Mutating a minibinder against Mg-chelatase subunit ChlD

Target, from bacterial Mg-chelatase subunit ChlD: MARSSRPLTLLPAALLLGATPAMAERVGVMVLDASGSMWNRVEGDVTRIEVAREVIDEYLQGRDPEVPLSVLAYGHNRRGDCGDIEVIAAMERQDAATLASRIRALNPQGMTPIAESLRLAAEQIPRTAEAADIILVTDGLETCDGDPCAAAARLAEQGLAIRAHVVGFGLTDSEIQQLSCVTEQTGGELFQTHSGAELASALNQVEQVAAASVAEPEPEPEPEPPAPS

Starting binder, 78 residues: QKKEPTLQTLKDLVNYAFYLLEQGFPSLKAVLEDPEFKKKQESFGRDGILEDYVEELKESDDPDDQELYEEFQEKYNQ

The predicted pose of the binder on its target:
């Protein structure tokens, strides 16, 4: 009675989809200014880079670790080199303490290639991402003959929803306004900060804005894209 | 007991000292003598860290260390 027992070969297709990776609907890219001007003082003897190290450590600890993050830094490896831009963390779910340690190790010394850094930041965004937020933390303007406005326009032309936020740290009113094109063209937020507390607040607000863009699924009666029918 | 400086601390102090020179200090000698720079070294562990590092560079066989030593000497009496 070897009833040809082929009935169990009918694996439901849903089982094959149960291993769906936790693909990020949203990703982040942080671009950190490690140029020489980060040695300027903020309060008393405390420098911009010292404040930034502490604030970014706290920001990373409070950030949702399930949202992939890539980090770029410029100006930390070489003085006078407009090509000094490095991906210090690849796009992945980060361990906050490990990433904070890498950021603390940056030694500011160099130039401020904002436009090229924005271009390279966009290259870190996987094509599978549904939305991306680039967070530029800068204490200065472009010094490498790039055009951050033109770079932001190119970000806006990609078929992916990319917002470039600018968190200015120690910039004058005139300086931060020269970066407003970056946020206006991409739908990002522009922050001017002059203290550790303001910098922390700005980074938290960017994270809230980024999270809100994917936090409101409609309460539809019908699920949408079907599982296999 | 004095605190042993890390490579990160040494790199930070080098870059900070050169930045101060670029911002208008007349020489690295003037930077090293500045009370605020000495206070910054204390915050990294003790005064005199950068001076000790320069002495180590003088004795190093590494060409990059020798280049940095020569740069310190050129700028010291500027």
């Amino acid at each position: 009675m070897a009833r040809s027992s082929r009935p169990l070969t009918l694996l439901p297709a849903a089982l094959l989809l149960g291993a769906t990776p936790a693909m990020a609907e949203r990703v982040g890219v942080m671009v950190l200014d490690a140029s020489g001007s980060m040695w300027n003082r903020v309060e008393g003897d405390v420098t911009r880079i010292e404040v930034a190290r502490e604030v970014i450590d706290e920001y990373l600890q409070g950030r949702d670790p399930e949202v992939p993050l890539s980090v770029l830094a410029y100006g930390h490896n070489r003085r006078g080199d407009c090509g000094d831009i490095e991906v210090i963390a690849a796009m992945e779910r980060q361990d906050a303490a490990t990433l904070a340690s890498r950021i603390r190790a940056l030694n500011p010394q160099g130039m401020t290639p904002i436009a090229e850094s924005l271009r390279l930041a966009a290259e870190q965004i996987p094509r599978t991402a549904e939305a991306a937020d680039i967070i530029l933390v800068t204490d200065g303007l472009e010094t490498c003959d790039g055009d951050p406005c033109a770079a932001a326009a190119r970000l806006a032309e990609q078929g992916l929803a990319i917002r470039a936020h600018v968190v200015g740290f120690g910039l004058t009113d005139s300086e931060i306004q020269q970066l407003s094109c970056v946020t206006e063209q991409t739908g990002g937020e522009l922050f001017q900060t002059h203290s550790g507390a303001e910098l922390a607040s700005a980074l938290n607000q960017v994270e809230q804005v980024a999270a809100a863009s994917v936090a409101e699924p409609e309460p539809e009666p019908e699920p949408e894209p079907p599982a296999p029918s | 007991q004095k605190k042993e400086p890390t490579l990160q601390t040494l790199k930070d102090l080098v870059n900070y000292a050169f930045y101060l020179l670029e911002q208008g200090f007349p020489s690295l000698k003037a930077v090293l003598e500045d009370p605020e720079f000495k206070k910054k070294q204390e915050s990294f562990g003790r005064d005199g860290i950068l001076e000790d590092y320069v002495e180590e560079l003088k004795e190093s066989d590494d060409p990059d260390d020798q280049e940095l030593y020569e740069e310190f000497q050129e700028k010291y009496n500027q």

The target's site spans helices and loops, including W39, N40, D45, E50, R53, the segment N77 to R79 and the segment A105 to Q109. The binder faces it with helices 1, 3 and 5. All structures and binding changes here are computed, not measured. Each mutant is compared with its parent, the best design up to that point.

1. Problem: Does F18->E strengthen or weaken the complex? Solution: It is predicted to weaken it greatly. Binder F18, in helix 1, lies against target R79, and with glutamate there the model finds no reliable bound arrangement. An acid might seem a natural partner for arginine, but the ring's broad surface is probably worth more here. The parent stays.

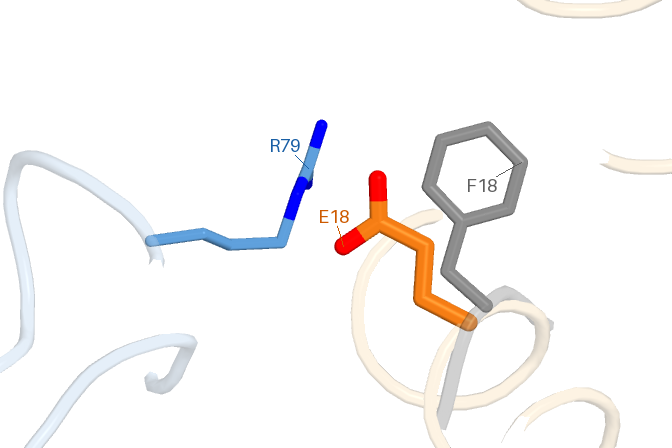
F18->E near target R79, overlaid on the parent's pose, with the old side chain gray, the new one orange and target residues blue. The close-ups each come from a single predicted structure, whose polar contacts are dashed; the text follows the consensus of the predictions, so the two can differ.

2. Problem: Would the binder bind better or worse after K11->E? Solution: Much worse, the model predicts. Binder K11, in helix 1, rests against target N107, whereas the mutant cannot be docked with confidence. Glutamate shortens the side chain and reverses its charge, and either change could be responsible. The mutation is dropped.

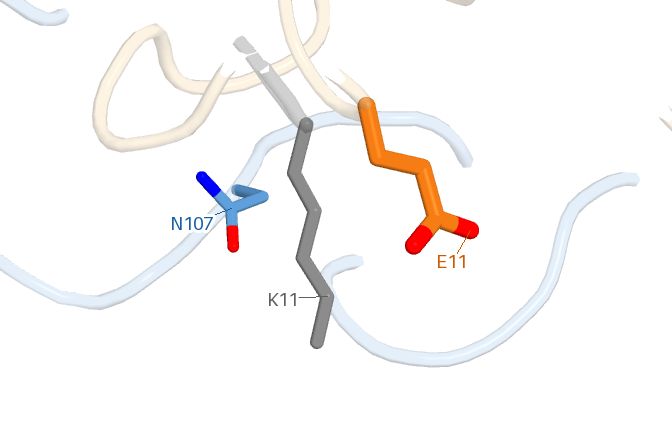
K11->E near target N107, overlaid on the parent's pose.

3. Problem: Does the D64->N mutant outperform the parent at binding? Solution: Yes, it is predicted to. Binder position 64, in helix 5, loses a negative charge while keeping its size. Neither residue touches the target consistently in this comparison, so contacts do not explain the gain. This mutant becomes the parent.

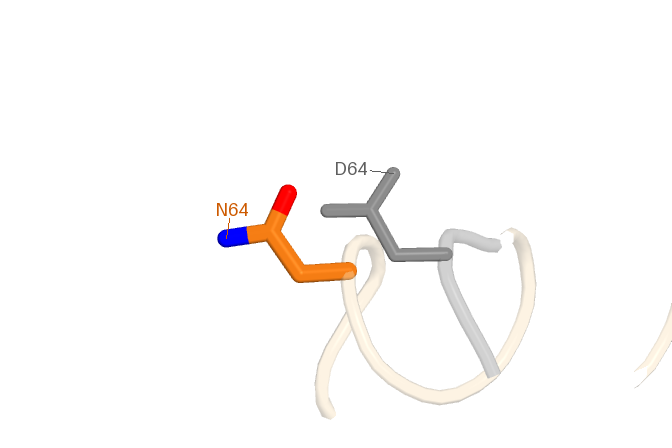
D64->N, with no target residue near enough to draw.

4. Problem: Should I prioritize Q8->N when choosing binders to make? Solution: Yes, predicted binding rises. Binder Q8, in helix 1, packs against target A105, hydrogen-bonds to the backbone of target R104, and bonds through its own backbone to target N107. Asparagine keeps all this and adds a side-chain hydrogen bond to N107, suggesting that the shorter amide fits better. Binder N15 also trades contacts with target N107 and P108 for a hydrogen bond to R79, binder E22 pairs with R79, and binder F44 meets target E50. N8 is carried forward.

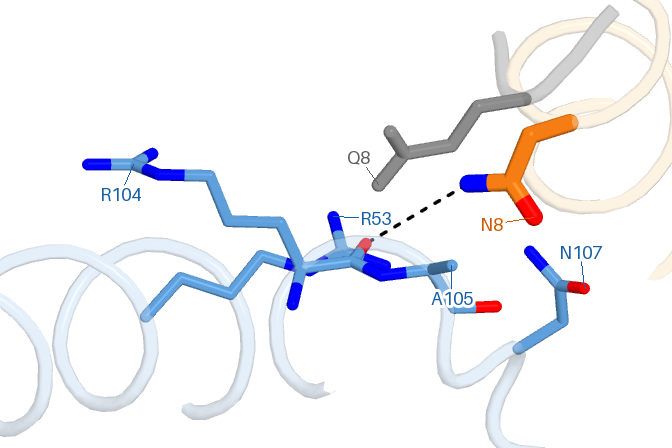
Q8->N with target R53, R104, A105 and N107.

5. Problem: Is complex formation favoured or disfavoured by Y19->F? Solution: Neither, as predicted binding is about the same. Binder Y19, in helix 1, packs against target G36, W39 and N40 and hydrogen-bonds to N40. Phenylalanine keeps the packing without that bond, while binder K39 gains a salt bridge to target D45. The hydroxyl appears dispensable, but the parent stays.

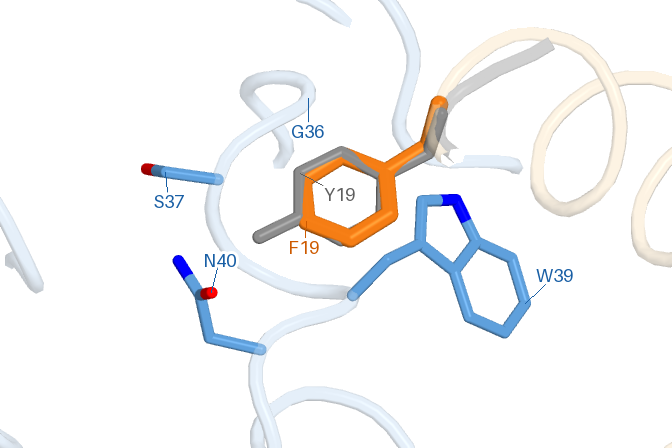
Y19->F with target G36, S37, W39 and N40.

6. Problem: Predict the effect of N8->A, K11->R, D12->G and Y16->H together on complex formation. Solution: It is predicted to be strongly disfavoured. In the parent, these helix 1 residues hold target N107 (through N8, K11 and D12), W39 (through D12 and Y16) and R53 (through D12). The mutant has no dependable binding mode. Alanine and glycine strip away polar groups, and glycine can loosen a helix, but no single mutation can be blamed. None is kept.

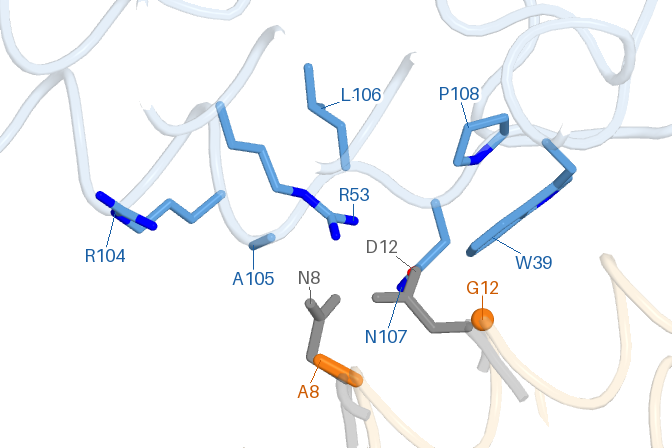
D12->G and N8->A with target residues including W39, R53, A105 and N107.

7. Problem: Does E42->K strengthen or weaken the complex? Solution: The prediction is a large weakening. Binder position 42, in helix 3, makes no lasting target contact with either charge. Elsewhere, binder E22, F44 and N64 lose their respective contacts with target R79, E50 and N77. The effect seems indirect, and the contacts do not reveal how it arises. The parent stays.

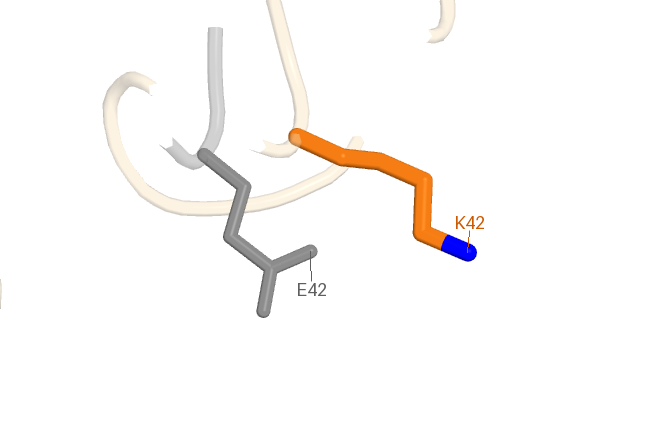
E42->K, with no target residue near enough to draw.

8. Problem: Would the binder bind better or worse after D12->S? Solution: Far worse, by prediction. Binder D12 packs against target W39, hydrogen-bonds to N107 and forms a salt bridge with R53. Serine preserves the W39 and N107 contacts but cannot supply the charge. Binder N8 and K11 also lose contacts with N107, and binder N15 loses its bond to R79. The salt bridge probably anchors this part of helix 1, and D12 is retained.

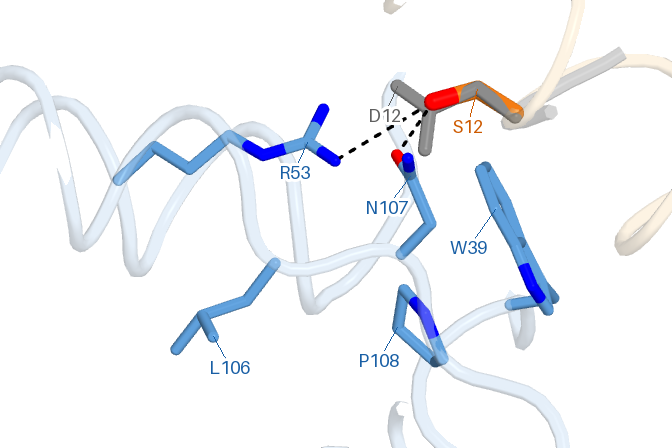
D12->S with target W39, R53, L106, N107 and P108.

9. Problem: Does the mutant with D12->L, Y16->V, N64->Y and E71->Q outperform the parent? Solution: No, it is predicted to underperform badly, and its placement on the target is uncertain. The mutations remove the acids that pair binder D12 with target R53 and binder E71 with target R79. They also replace Y16, which contacts target W39 and R41, and N64, which rests on target N77. Lost charge pairing is a plausible cause, though it is not isolated. The set is discarded.

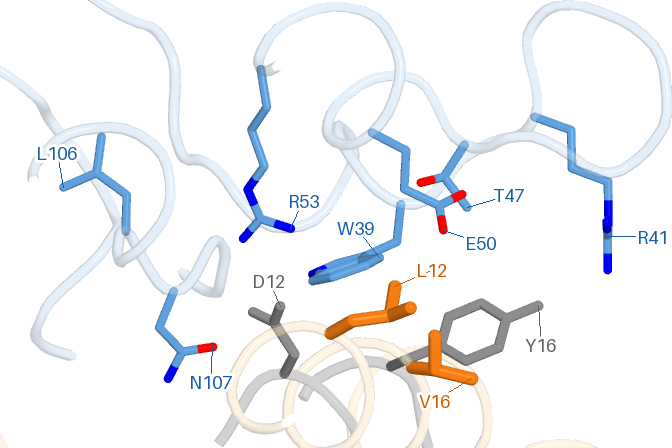
D12->L and Y16->V with target residues including W39, R41, R53 and N107.

10. Problem: Should I prioritize the combination D12->H, Y16->R, F18->Y and Y19->I? Solution: No, predicted binding falls steeply, and no convincing complex emerges. Binder D12, Y16 and Y19 all pack against target W39 in the parent, while F18 covers target R79. Replacing so much of this helix face, including the acid for R53, probably spoils the fit, but the individual effects cannot be separated. The parent stays.

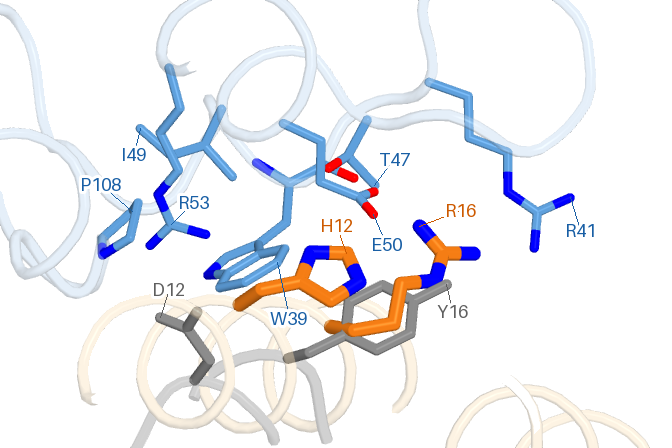
D12->H and Y16->R near target W39, R41, E50 and R53, overlaid on the parent's pose.

11. Problem: Is complex formation favoured or disfavoured by F18->D? Solution: Disfavoured, according to the model. Like the original ring, the binder's aspartate touches target R79, and it even adds a salt bridge. However, binder F44 and N64 lose their packing against target E50 and N77. Together with F18->E, this suggests that an exposed charge pair cannot replace an aromatic surface at this position. F18 is retained.

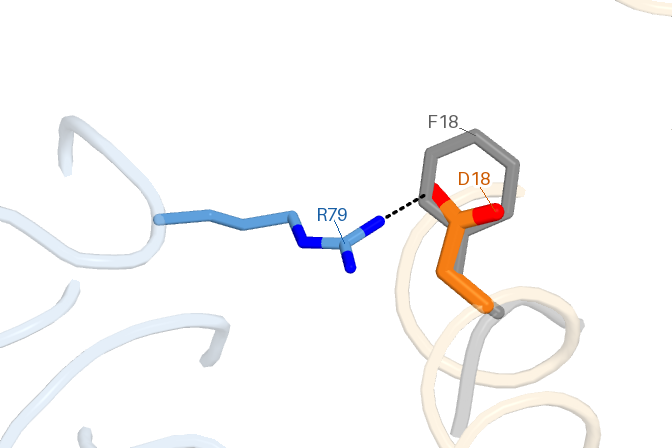
F18->D with target R79.

12. Problem: Predict the effect of N8->D, D12->E, K40->L and N64->V together on complex formation. Solution: It is expected to be heavily disfavoured, with no trustworthy docking. Binder K40, in helix 3, bonds to the backbone of target D45 and forms a salt bridge with E50, and leucine can do neither. The other mutations add charge beside target N107, lengthen the acid facing R53 and remove the amide beside N77. Any could contribute, and none is kept.

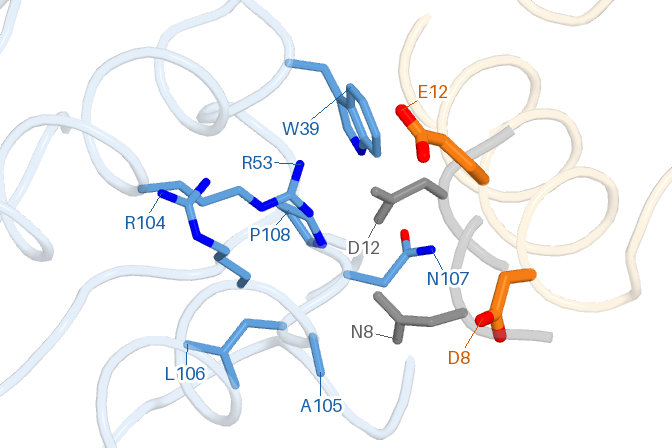
D12->E and N8->D with target residues including W39, R53, R104 and N107.

13. Problem: Do P5->A, L13->A, Y19->F and E42->K together strengthen or weaken the complex? Solution: They are predicted to strengthen it. Binder positions 5 (in a loop), 13 (helix 1) and 42 have no persistent target contact before or after. F19 still packs against target W39 and N40 but loses the G36 contact and the hydrogen bond. Binder N15 now packs against W39, and binder N64 hydrogen-bonds to target R78. Alone, Y19->F is neutral and E42->K very unfavourable in the predictions, so the gain cannot be read from those single mutants or credited to one mutation. All four enter the new parent.

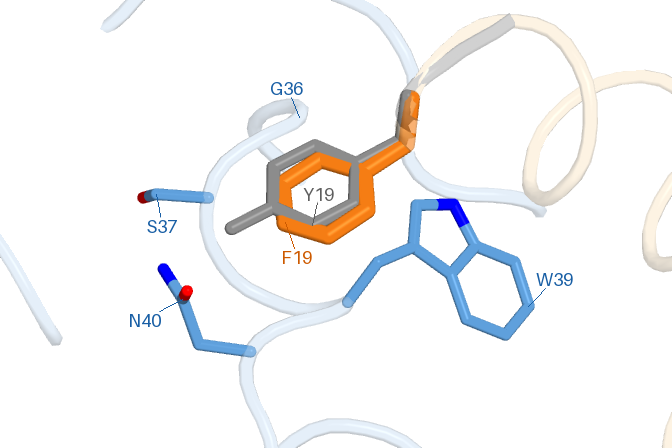
Y19->F with target G36, S37, W39 and N40.

14. Problem: Would the binder bind better or worse after K11->E, N15->Q, E22->P and E71->D? Solution: Much worse, in the model. Binder E11 still touches target N107, and Q15 keeps the contacts N15 makes with target W39, Q109 and R79. But binder positions 22 and 71 both lose their salt bridges to R79, N64 loses its bond to target R78, and the binder shifts. Proline may distort helix 1, aspartate may be too short, and K11->E is already unfavourable alone, so the cause is unresolved. The parent stays.

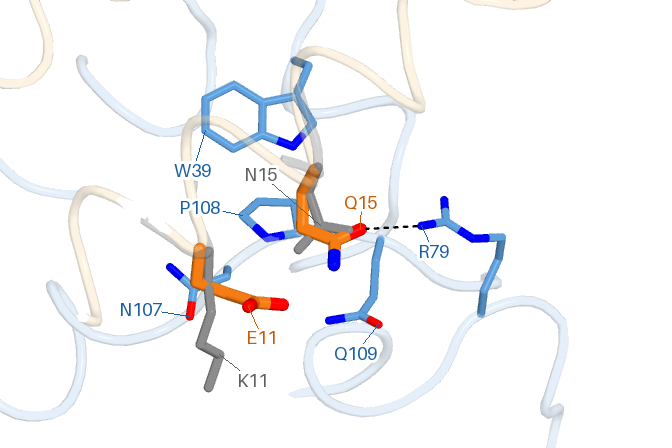
N15->Q and K11->E with target W39, R79, N107, P108 and Q109.

15. Problem: Does the F44->P mutant outperform the parent at binding? Solution: No, it is predicted to underperform. Binder F44, in helix 3, packs against target W39 in this parent. Proline makes no stable target contact, and binder N64 again loses its bond to target R78. The missing ring, a disturbed helix or both could account for this. F44 is retained.

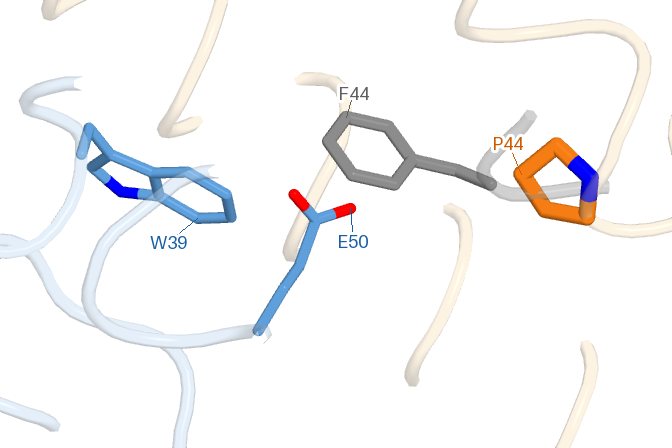
F44->P with target W39 and E50.

The best design is mutant 13, which carries P5->A, Q8->N, L13->A, Y19->F, E42->K and D64->N. It is predicted to bind far better than the starting binder, with a confidently modelled interface.

Final binder: QKKEATLNTLKDAVNYAFFLLEQGFPSLKAVLEDPEFKKKQKSFGRDGILEDYVEELKESDDPNDQELYEEFQEKYNQ

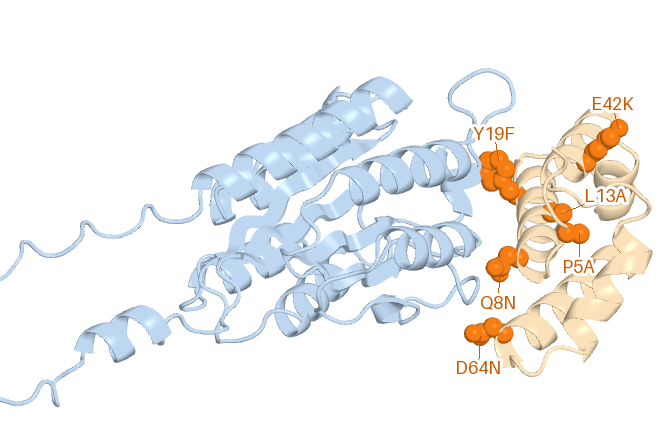
The final complex, with the target pale blue, the binder pale orange and side chains that differ from the start as orange spheres.

For this target, the predictions favour a helix 1 that covers W39 while reaching R53, N107 and R79. On the binder, they favour aspartate at 12 for target R53, lysine at 11 against N107, the short amide of asparagine at 8 beside A105, and phenylalanine at 18 against R79. Binder Y16, F19 and F44 pack aromatic rings against target W39, and tyrosine serves about equally at 19. Asparagine is preferred to aspartate at binder position 64, near target N77 and R78.

Binder N15, E22 and E71 complete the contacts with target R79, and binder K40 engages target D45 and E50. These positions, like 16, are changed only in combinations, so their individual importance is less certain. The predictions argue against acids at binder positions 11 and 18, losing the acid at 12, proline at 44, and replacing several contact residues at once. They favour K42 only alongside its companion mutations, so even positions away from the target need to be judged in context.